The starting design is a 114-residue nanobody directed at 50S ribosomal protein L31e from an unclassified Candidatus Bathyarchaeota archaeon.

Target: MSLVMVRIPKKIAKQWVLRHEKDGLDEYNISIFLKLQYELKNYELTPERLLLFTMHFQKRGGQPMRAKLWVRERKINDVVELILIRAHAEPL

Starting nanobody: QVQLVESGGGLVQVGGSLRLSCVVSGSISDMLLIGWYRQAPGKRREMVADILDDGDANYAGSVKGRFTISRDNAKKTSYLQMNNVKPEDTGVYYCRLADYDVYWGQGTQVTVSS

Modelled complex:
């Protein structure tokens, strides 16, 4: 059974995650989401050969949103690392 | 502000070798994921290879074993070594940098002749 870990690079954490933290998209929630959806195979493979995950959330004030998360998968022995490469949030 | 400049393209004979370079300049700190894509006339741009900041590389199946991607972080440069080239390798080769934002180079033409 492989151990799944999530890496959120500093630039993405500072420029994207922090901006959406009060809407419930913090590093912890994103990491749990990615681990779960990866195990369930709930993602798309993009032409760039990245895994694309979609997370739904609401902005404060109730506007429904979706976050698209592009992830590079790296497998080393029994460890799978999911590296968040790009993130984008948009209205539904 | 961030620029990617490809070089090294040109005419190469079937079975030959060519080395492409991509130099990244401007205000960028990490160069998280840098890659090479290609586009033949009338086709969609396709991934060829990419490489993470720690050297971990991925390849399209069509080039695995023939192409090698590398990077020199000190020079902010990525290289694509193309060996045993085939006619289907003909196209414009683009460098791509993903580091929260996505940046593309202008492309360099590679033409494989018999």
């Amino acid at each position: 059974m492989s151990l799944v870990m999530v890496r959120i690079p500093k630039k993405i954490a500072k420029q994207w995650v922090l901006r959406h933290e009060k809407d419930g998209l913090d590093e912890y929630n994103i990491s749990i989401f990615l681990k779960l959806q990866y195990e369930l195979k709930n993602y798309e493979l993009t032409p760039e050969r990245l895994l694309l995950f979609t997370m739904h959330f609401q902005k404060r004030g109730g506007q429904p949103m979706r976050a698209k998360l592009w992830v590079r998968e790296r497998k080393i022995n029994d460890v799978v690392e999911l590296i968040l490469i790009r993130a984008h949030a948009e209205p539904l | 502000q961030v620029q990617l400049v490809e070089s090294g393209g040109g005419l190469v004979q079937v079975g030959g070798s060519l080395r492409l370079s991509c130099v990244v300049s401007g205000s960028i700190s990490d160069m998280l994921l840098i890659g090479w894509y290609r586009q033949a006339p009338g086709k969609r741009r396709e991934m060829v290879a990419d490489i993470l900041d720690d050297g971990d590389a991925n390849y399209a199946g069509s080039v695995k074993g023939r192409f090698t991607i590398s990077r020199d972080n000190a020079k902010k440069t990525s290289y694509l070594q193309m060996n045993n080239v085939k006619p289907e390798d003909t196209g414009v080769y683009y460098c791509r940098l993903a580091d929260y934002d996505v940046y593309w180079g202008q492309g360099t033409q590679v033409t494989v002749s018999s």

Residues are numbered sequentially along each chain, not by an antibody scheme. All structures and outcomes here are inferred by computation, and none is measured.

The binder's CDR2 lies across the target's strands, where Asp50 and Asp56 form salt bridges with target Arg72, Asp53 with target Arg7, and Asp54 with target Arg74. In CDR1, Leu32 and Leu33 rest against target Ile85, while framework Tyr37 and Met47 meet target Glu48. CDR3 reaches a target helix through Asp99 and Tyr100. This design is the current lead until a variant improves on it.

Carrying L32W, the binder is predicted to bind far worse than the current lead. Its Leu32 nestles against target Pro9 and Ile85, whereas the tryptophan variant cannot be placed reliably on the target. The indole may be too bulky for this hydrophobic patch.

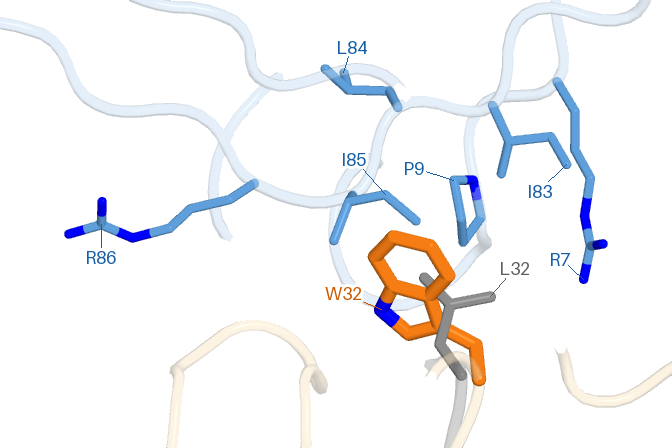
L32W is laid onto the earlier pose near target Pro9 and Ile85, with the old side chain gray, the new one orange and target residues blue. In every panel, a dashed line is a polar contact in that particular model; only those that persist from model to model count as bonds in the text.

For D30T, the predicted outcome is a large loss of affinity. Binder Asp30, in CDR1, has no persistent contact with the target, yet the threonine variant has no dependable pose. The contacts do not explain this result.

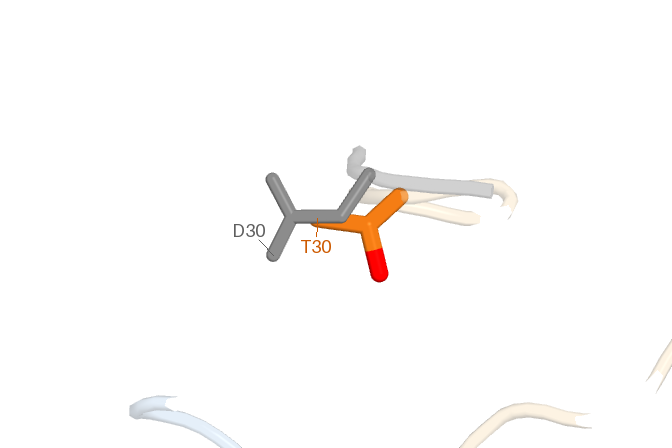
D30T is shown with no target residue close enough to draw.

As a variant of the current lead, D54F is modelled as a much weaker binder. Phenylalanine cannot reproduce the salt bridge from binder Asp54 to target Arg74, and no convincing complex emerges. This arginine-rich surface probably favors the carboxylate.

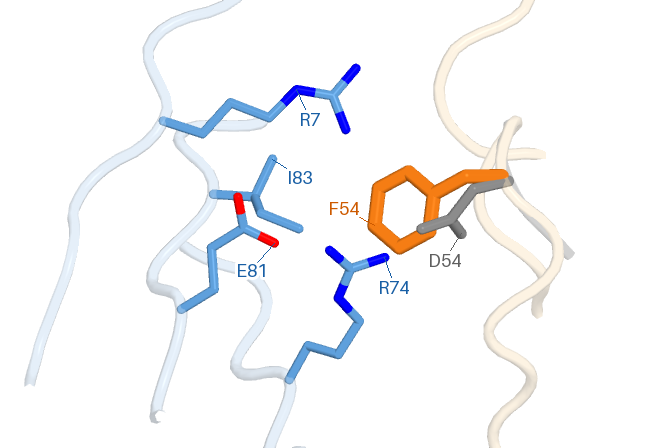
D54F is laid onto the earlier pose beside target Arg7 and Arg74.

After L33N/Y100D, the computed affinity is far lower. Binder Leu33 touches target Arg72 and Ile85, while Tyr100 lies along target Lys11, Ile12, Gln15 and Trp16 and hydrogen bonds to Arg19. Both replacements give up nonpolar surface, but the pose becomes uncertain and neither can be singled out.

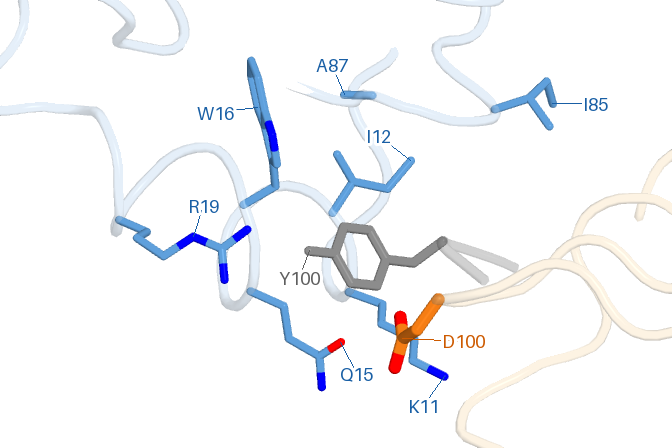
Y100D is laid onto the earlier pose near target Lys11, Ile12, Trp16 and Arg19.

The L52F/Y59L change in CDR2 is predicted to hurt badly. Binder Leu52 fits against target Arg72 and Ile83, while Tyr59 only grazes target Arg49. The variant finds no reliable pose. A rigid ring at 52 may crowd the strands, although the second mutation could also contribute.

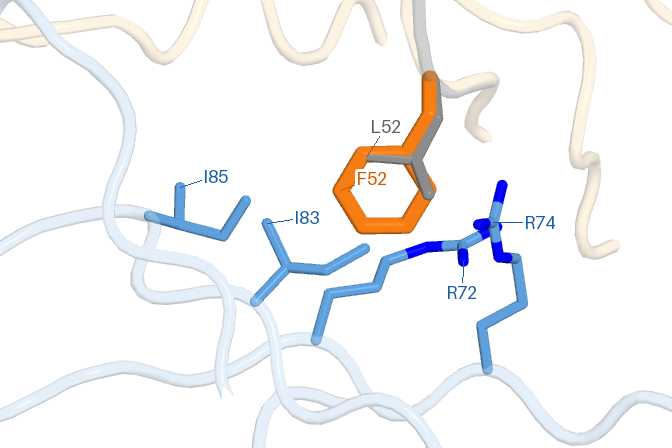
L52F is laid onto the earlier pose among target Arg72, Arg74 and Ile83.

Carrying L52Y/Y59D, the binder is expected to bind far worse than the current lead, again without a settled pose. This fits the idea that the space beside target Arg72 and Ile83 suits leucine better than a ring. Both variants also remove binder Tyr59, however, so its loss is an alternative explanation.

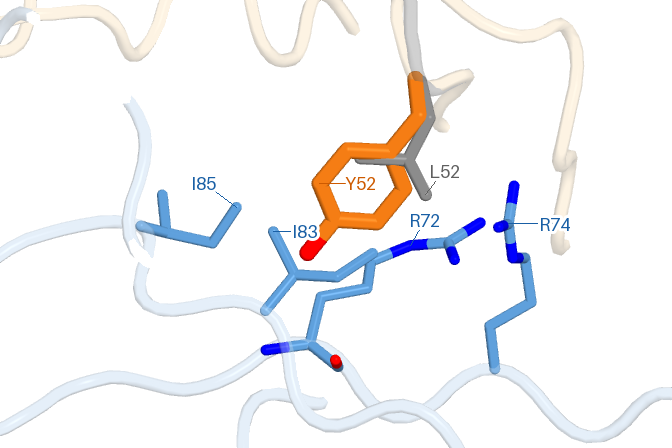
L52Y is laid onto the earlier pose among target Arg72, Arg74 and Ile83.

For D50R/Y59W, the prediction is a steep drop in affinity. Binder Asp50 pairs with target Arg72, so arginine here would turn attraction into repulsion. That is a plausible cause, but the complex is too uncertain to separate it from the larger ring at binder position 59.

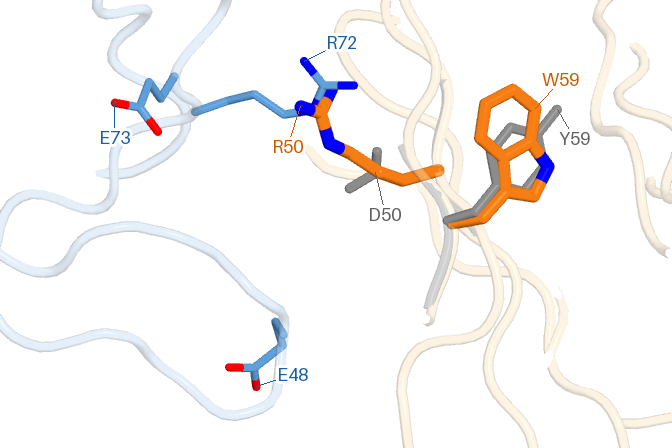
D50R/Y59W is laid onto the earlier pose near target Glu48, Arg72 and Glu73.

Relative to the current lead, D50G/Y100I is a much weaker binder in the model, with no trustworthy pose. Glycine removes the carboxylate facing target Arg72, and isoleucine lacks the hydroxyl with which binder Tyr100 can bond to target Arg19. Either loss could matter.

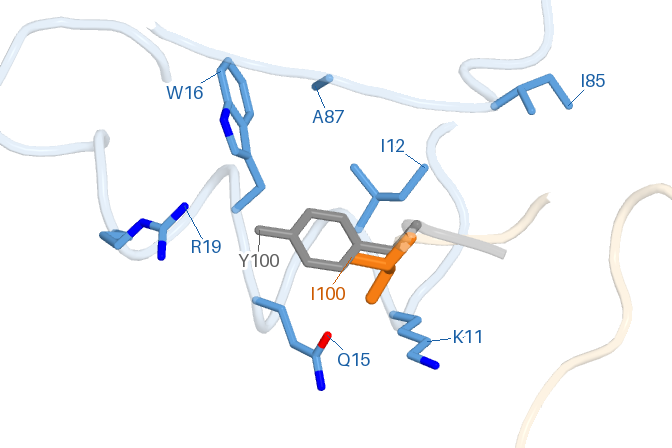
Y100I is laid onto the earlier pose near target Ile12, Trp16 and Arg19.

After D30T/A98W, the predicted affinity is higher. Binder Ala98, in CDR3, only brushes target Ile85, whereas Trp98 spreads across target Glu48, Leu50, Ile85 and Arg86. Binder Arg96 gains a salt bridge to target Glu48, and Leu52 loses touch with target Ile83. Thr30 makes no lasting contact and fares poorly alone, so the gain probably comes from the indole filling vacant space. Both mutations enter the current lead.

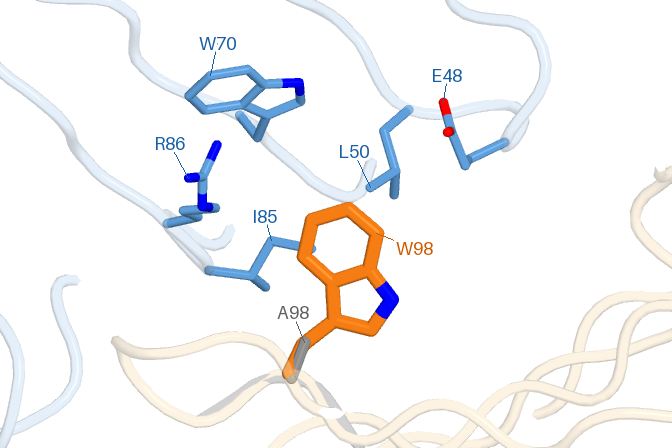
A98W is shown with target Glu48, Leu50, Trp70, Ile85 and Arg86.

The N58R/Y100N change is predicted to help greatly. In CDR2, binder Asn58 now only skims target Arg72 and Glu73; Arg58 lies along target Arg49 and Arg72 and hydrogen bonds to the Arg49 backbone, despite the nearby like charge of Arg72.

Binder Asn100 gives up most of the tyrosine's helix contacts but keeps target Ile12. It bonds backbone to backbone with target Ile85 and also hydrogen bonds to Arg86 and the Ala87 backbone, suggesting that CDR3 settles against this strand. Binder Leu52 regains target Ile83. The mutations' shares cannot be separated, and both are carried forward.

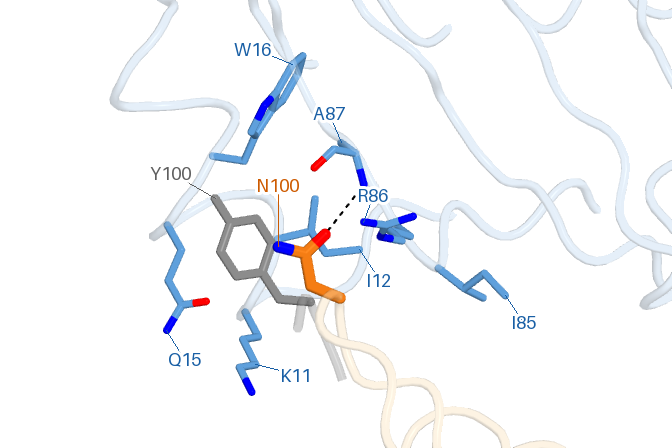
Y100N is shown with target Ile12, Ile85, Arg86 and Ala87.

Carrying S29V/W98F, the binder is computed to bind far worse than the current lead. Binder Phe98 keeps target Leu50 and Ile85 but no longer reaches Glu48, Trp70 or Arg86. In CDR1, Val29 loses the serine's faint contact with target Lys11, and binder Asn100 releases target Ile12 and Ala87. The smaller ring may support CDR3 less well, though its effect is not isolated.

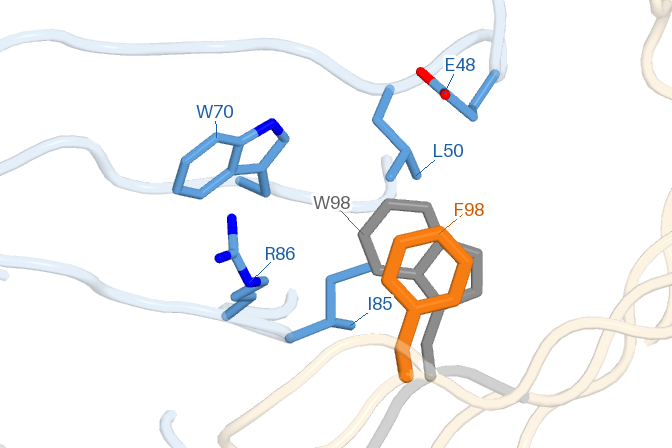
W98F is shown with target Glu48, Leu50, Trp70, Ile85 and Arg86.

For D99G, the predicted outcome is a loss of affinity. Binder Asp99 holds target Lys11 through a salt bridge, close packing and a backbone hydrogen bond, whereas Gly99 merely grazes target Ile85. Neighboring Asn100 also loses target Ile12 and Ala87, so glycine's flexibility may loosen the loop.

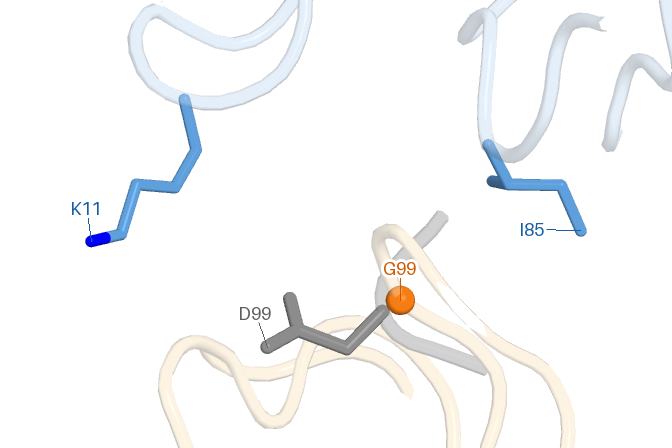
D99G is shown with target Lys11 and Ile85.

As a variant of the current lead, R96G is predicted to be a stronger binder. This CDR3 mutation removes the salt bridge to target Glu48, and binder Asp99 loses its own to target Lys11. In exchange, binder Leu32 reaches target Ile83, and Met47 forms a backbone-to-backbone hydrogen bond with target Pro47. Removing the long side chain may let the surfaces seat more closely. The variant becomes the current lead.

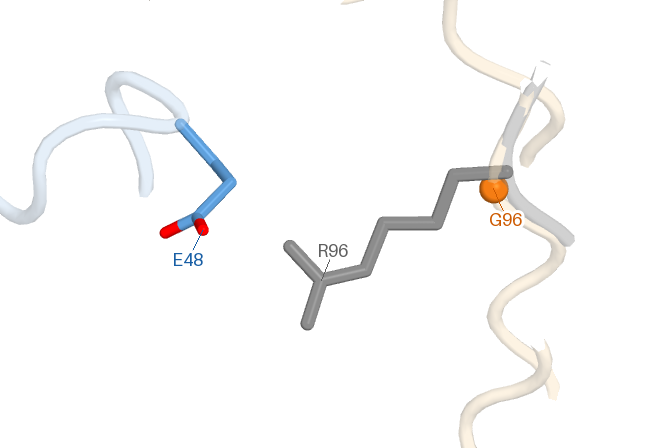
R96G is shown with target Glu48.

After D53S, the modelled affinity is far lower. Binder Asp53 pairs with target Arg7, but Ser53 holds no persistent contact and the whole pose shifts. This single mutation suggests that the salt bridge helps fix the binder's position.

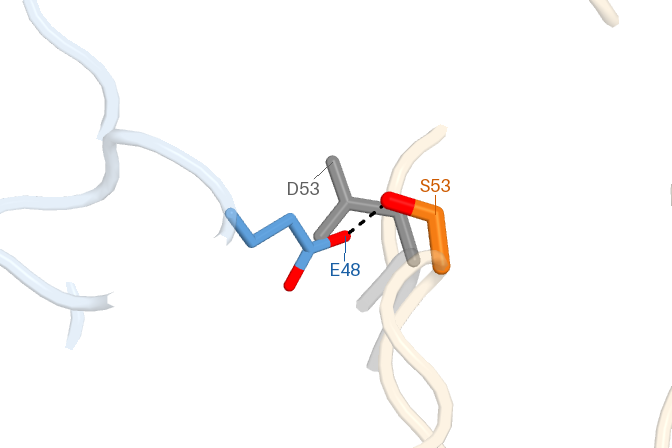
D53S is shown with the old binder laid onto the new pose, near target Glu48.

The D54F/W98L change is expected to hurt severely. Binder Phe54 leans against target Arg7 and Arg74 without the aspartate's salt bridge, and Leu98 retains only target Glu48 of the tryptophan's partners. Binder Asp56 takes up the pairing with Arg74, but Asp53 loses Arg7. Both mutations plausibly contribute, and D54F also fares badly alone in the starting design.

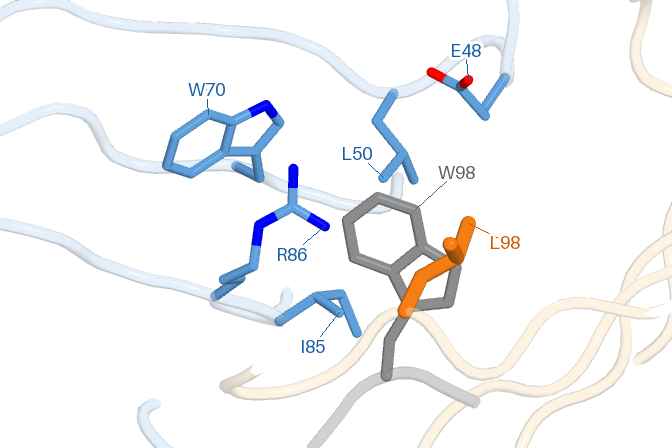
W98L is shown with target Glu48, Leu50, Trp70, Ile85 and Arg86.

Carrying L32Q/N100E, the binder is predicted to bind worse than the current lead. Polar Gln32 keeps target Pro9 but loses Ile83 and Ile85. Binder Glu100 preserves the backbone bond to target Ile85 and gains a salt bridge to Arg19, but drops the bond to Ala87. Binder Asp99 recovers its salt bridge to target Lys11, while Asp53 loses target Arg7. The added ion pairs apparently do not repay these losses.

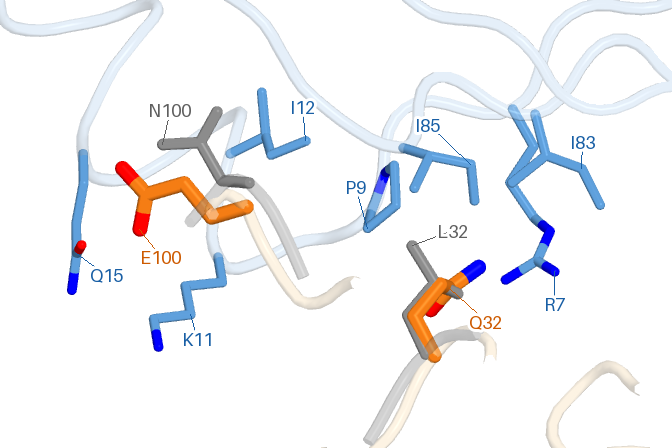
L32Q/N100E is shown with target Pro9, Lys11, Ile12, Ile83 and Ile85.

For L52M/D54S, the computed outcome is a large loss of affinity, with no reliable pose. Flexible methionine replaces binder Leu52 against target Arg72, Arg74 and Ile83, while serine removes the charge facing Arg74. The result fits a preference for Asp54, though methionine may share responsibility.

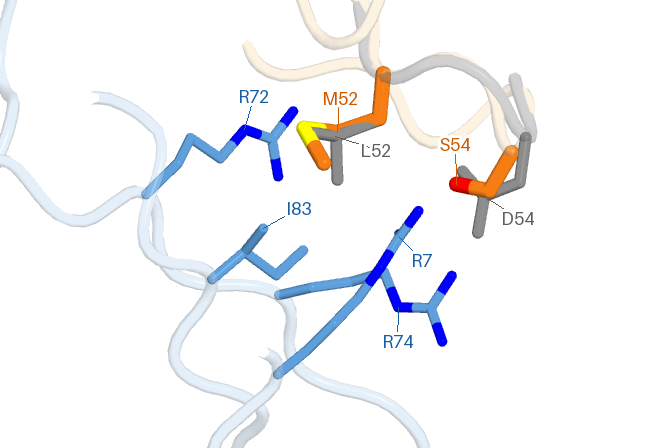
L52M/D54S is laid onto the earlier pose near target Arg72, Arg74 and Ile83.

Set against the current lead, L33D/D54W is modelled as a far weaker binder. Binder Asp33 loses the leucine's contact with target Arg72 and only brushes Ile85. Trp54 lies against target Arg7 and Ile83 instead of pairing with Arg74. Binder Asp56 picks up Arg74, but Asp53 loses Arg7, so a ring at 54 may again be disturbing the neighboring salt bridge.

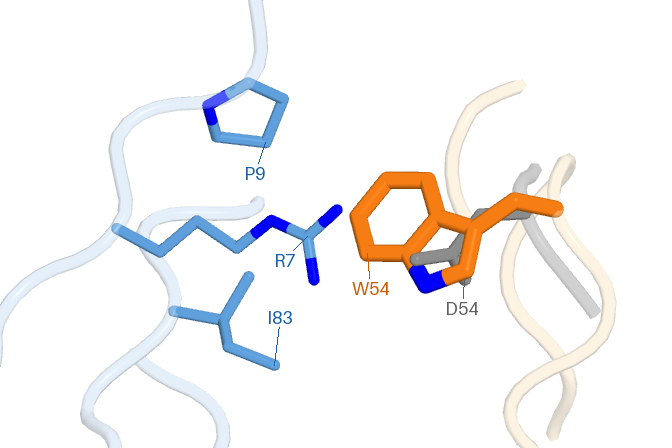
D54W is shown with the old binder laid onto the new pose, near target Arg7, Pro9 and Ile83.

After D50E/D99M, the predicted affinity is far lower, and no dependable complex forms. Glutamate keeps the charge of binder Asp50 but may be too long to pair well with target Arg72. Methionine removes the carboxylate beside target Lys11. Which matters more is unresolved.

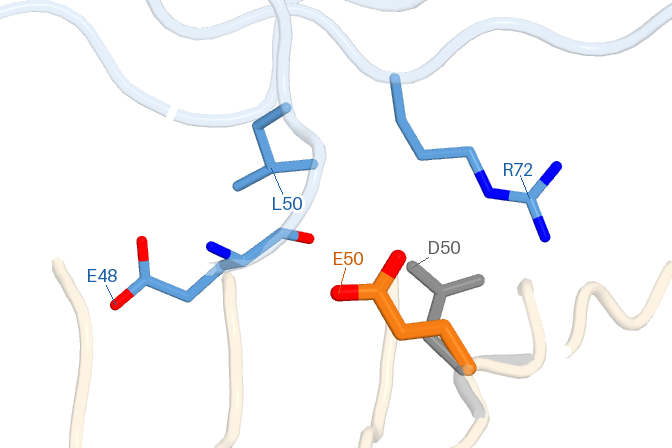
D50E is laid onto the earlier pose near target Glu48, Leu50 and Arg72.

The best design overall carries D30T/N58R/R96G/A98W/Y100N. It is predicted to bind far better than the starting nanobody, and its interface is modelled with confidence.

Final design: QVQLVESGGGLVQVGGSLRLSCVVSGSISTMLLIGWYRQAPGKRREMVADILDDGDARYAGSVKGRFTISRDNAKKTSYLQMNNVKPEDTGVYYCGLWDNDVYWGQGTQVTVSS

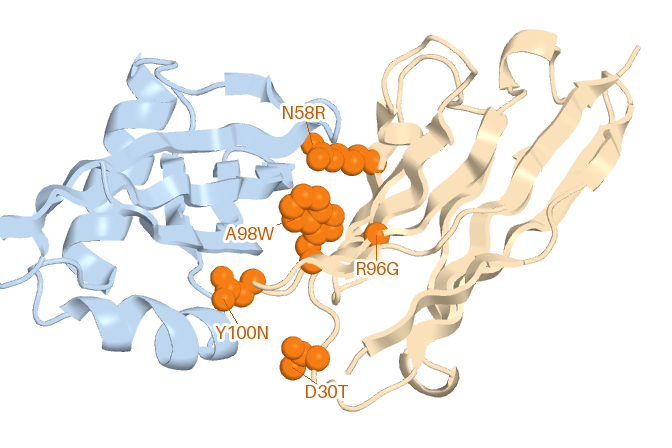
The final complex shows the target in pale blue and the binder in pale orange, with side chains that differ from the start as orange spheres.

The predictions favor a binder that meets this target's arginines with aspartates: Asp50 and Asp56 for target Arg72, Asp53 for target Arg7, and Asp54 for target Arg74. Single mutations support positions 53 and 54 most directly. Binder leucines at 32, 33 and 52 cover the nearby hydrophobic patch and arginine stems, while framework Tyr37 and Met47 rest against target Glu48.

In CDR3, the models favor a large aromatic at 98, with tryptophan covering target Leu50 and Ile85, along with Asp99 beside target Lys11 and glycine over arginine at 96. Binder Asn100 and Arg58, favored as a pair, supply hydrogen bonds to the target's backbone.

The changes to avoid, on these predictions, are neutralizing the CDR2 aspartates at 50, 53 and 54, enlarging Leu32 or putting glycine at 99. Paired mutations also caution against shrinking Trp98, placing rings at 52 or making positions 32 and 33 polar. An extra salt bridge does not guarantee better predicted binding, and seems to matter less than how the surrounding surfaces fit.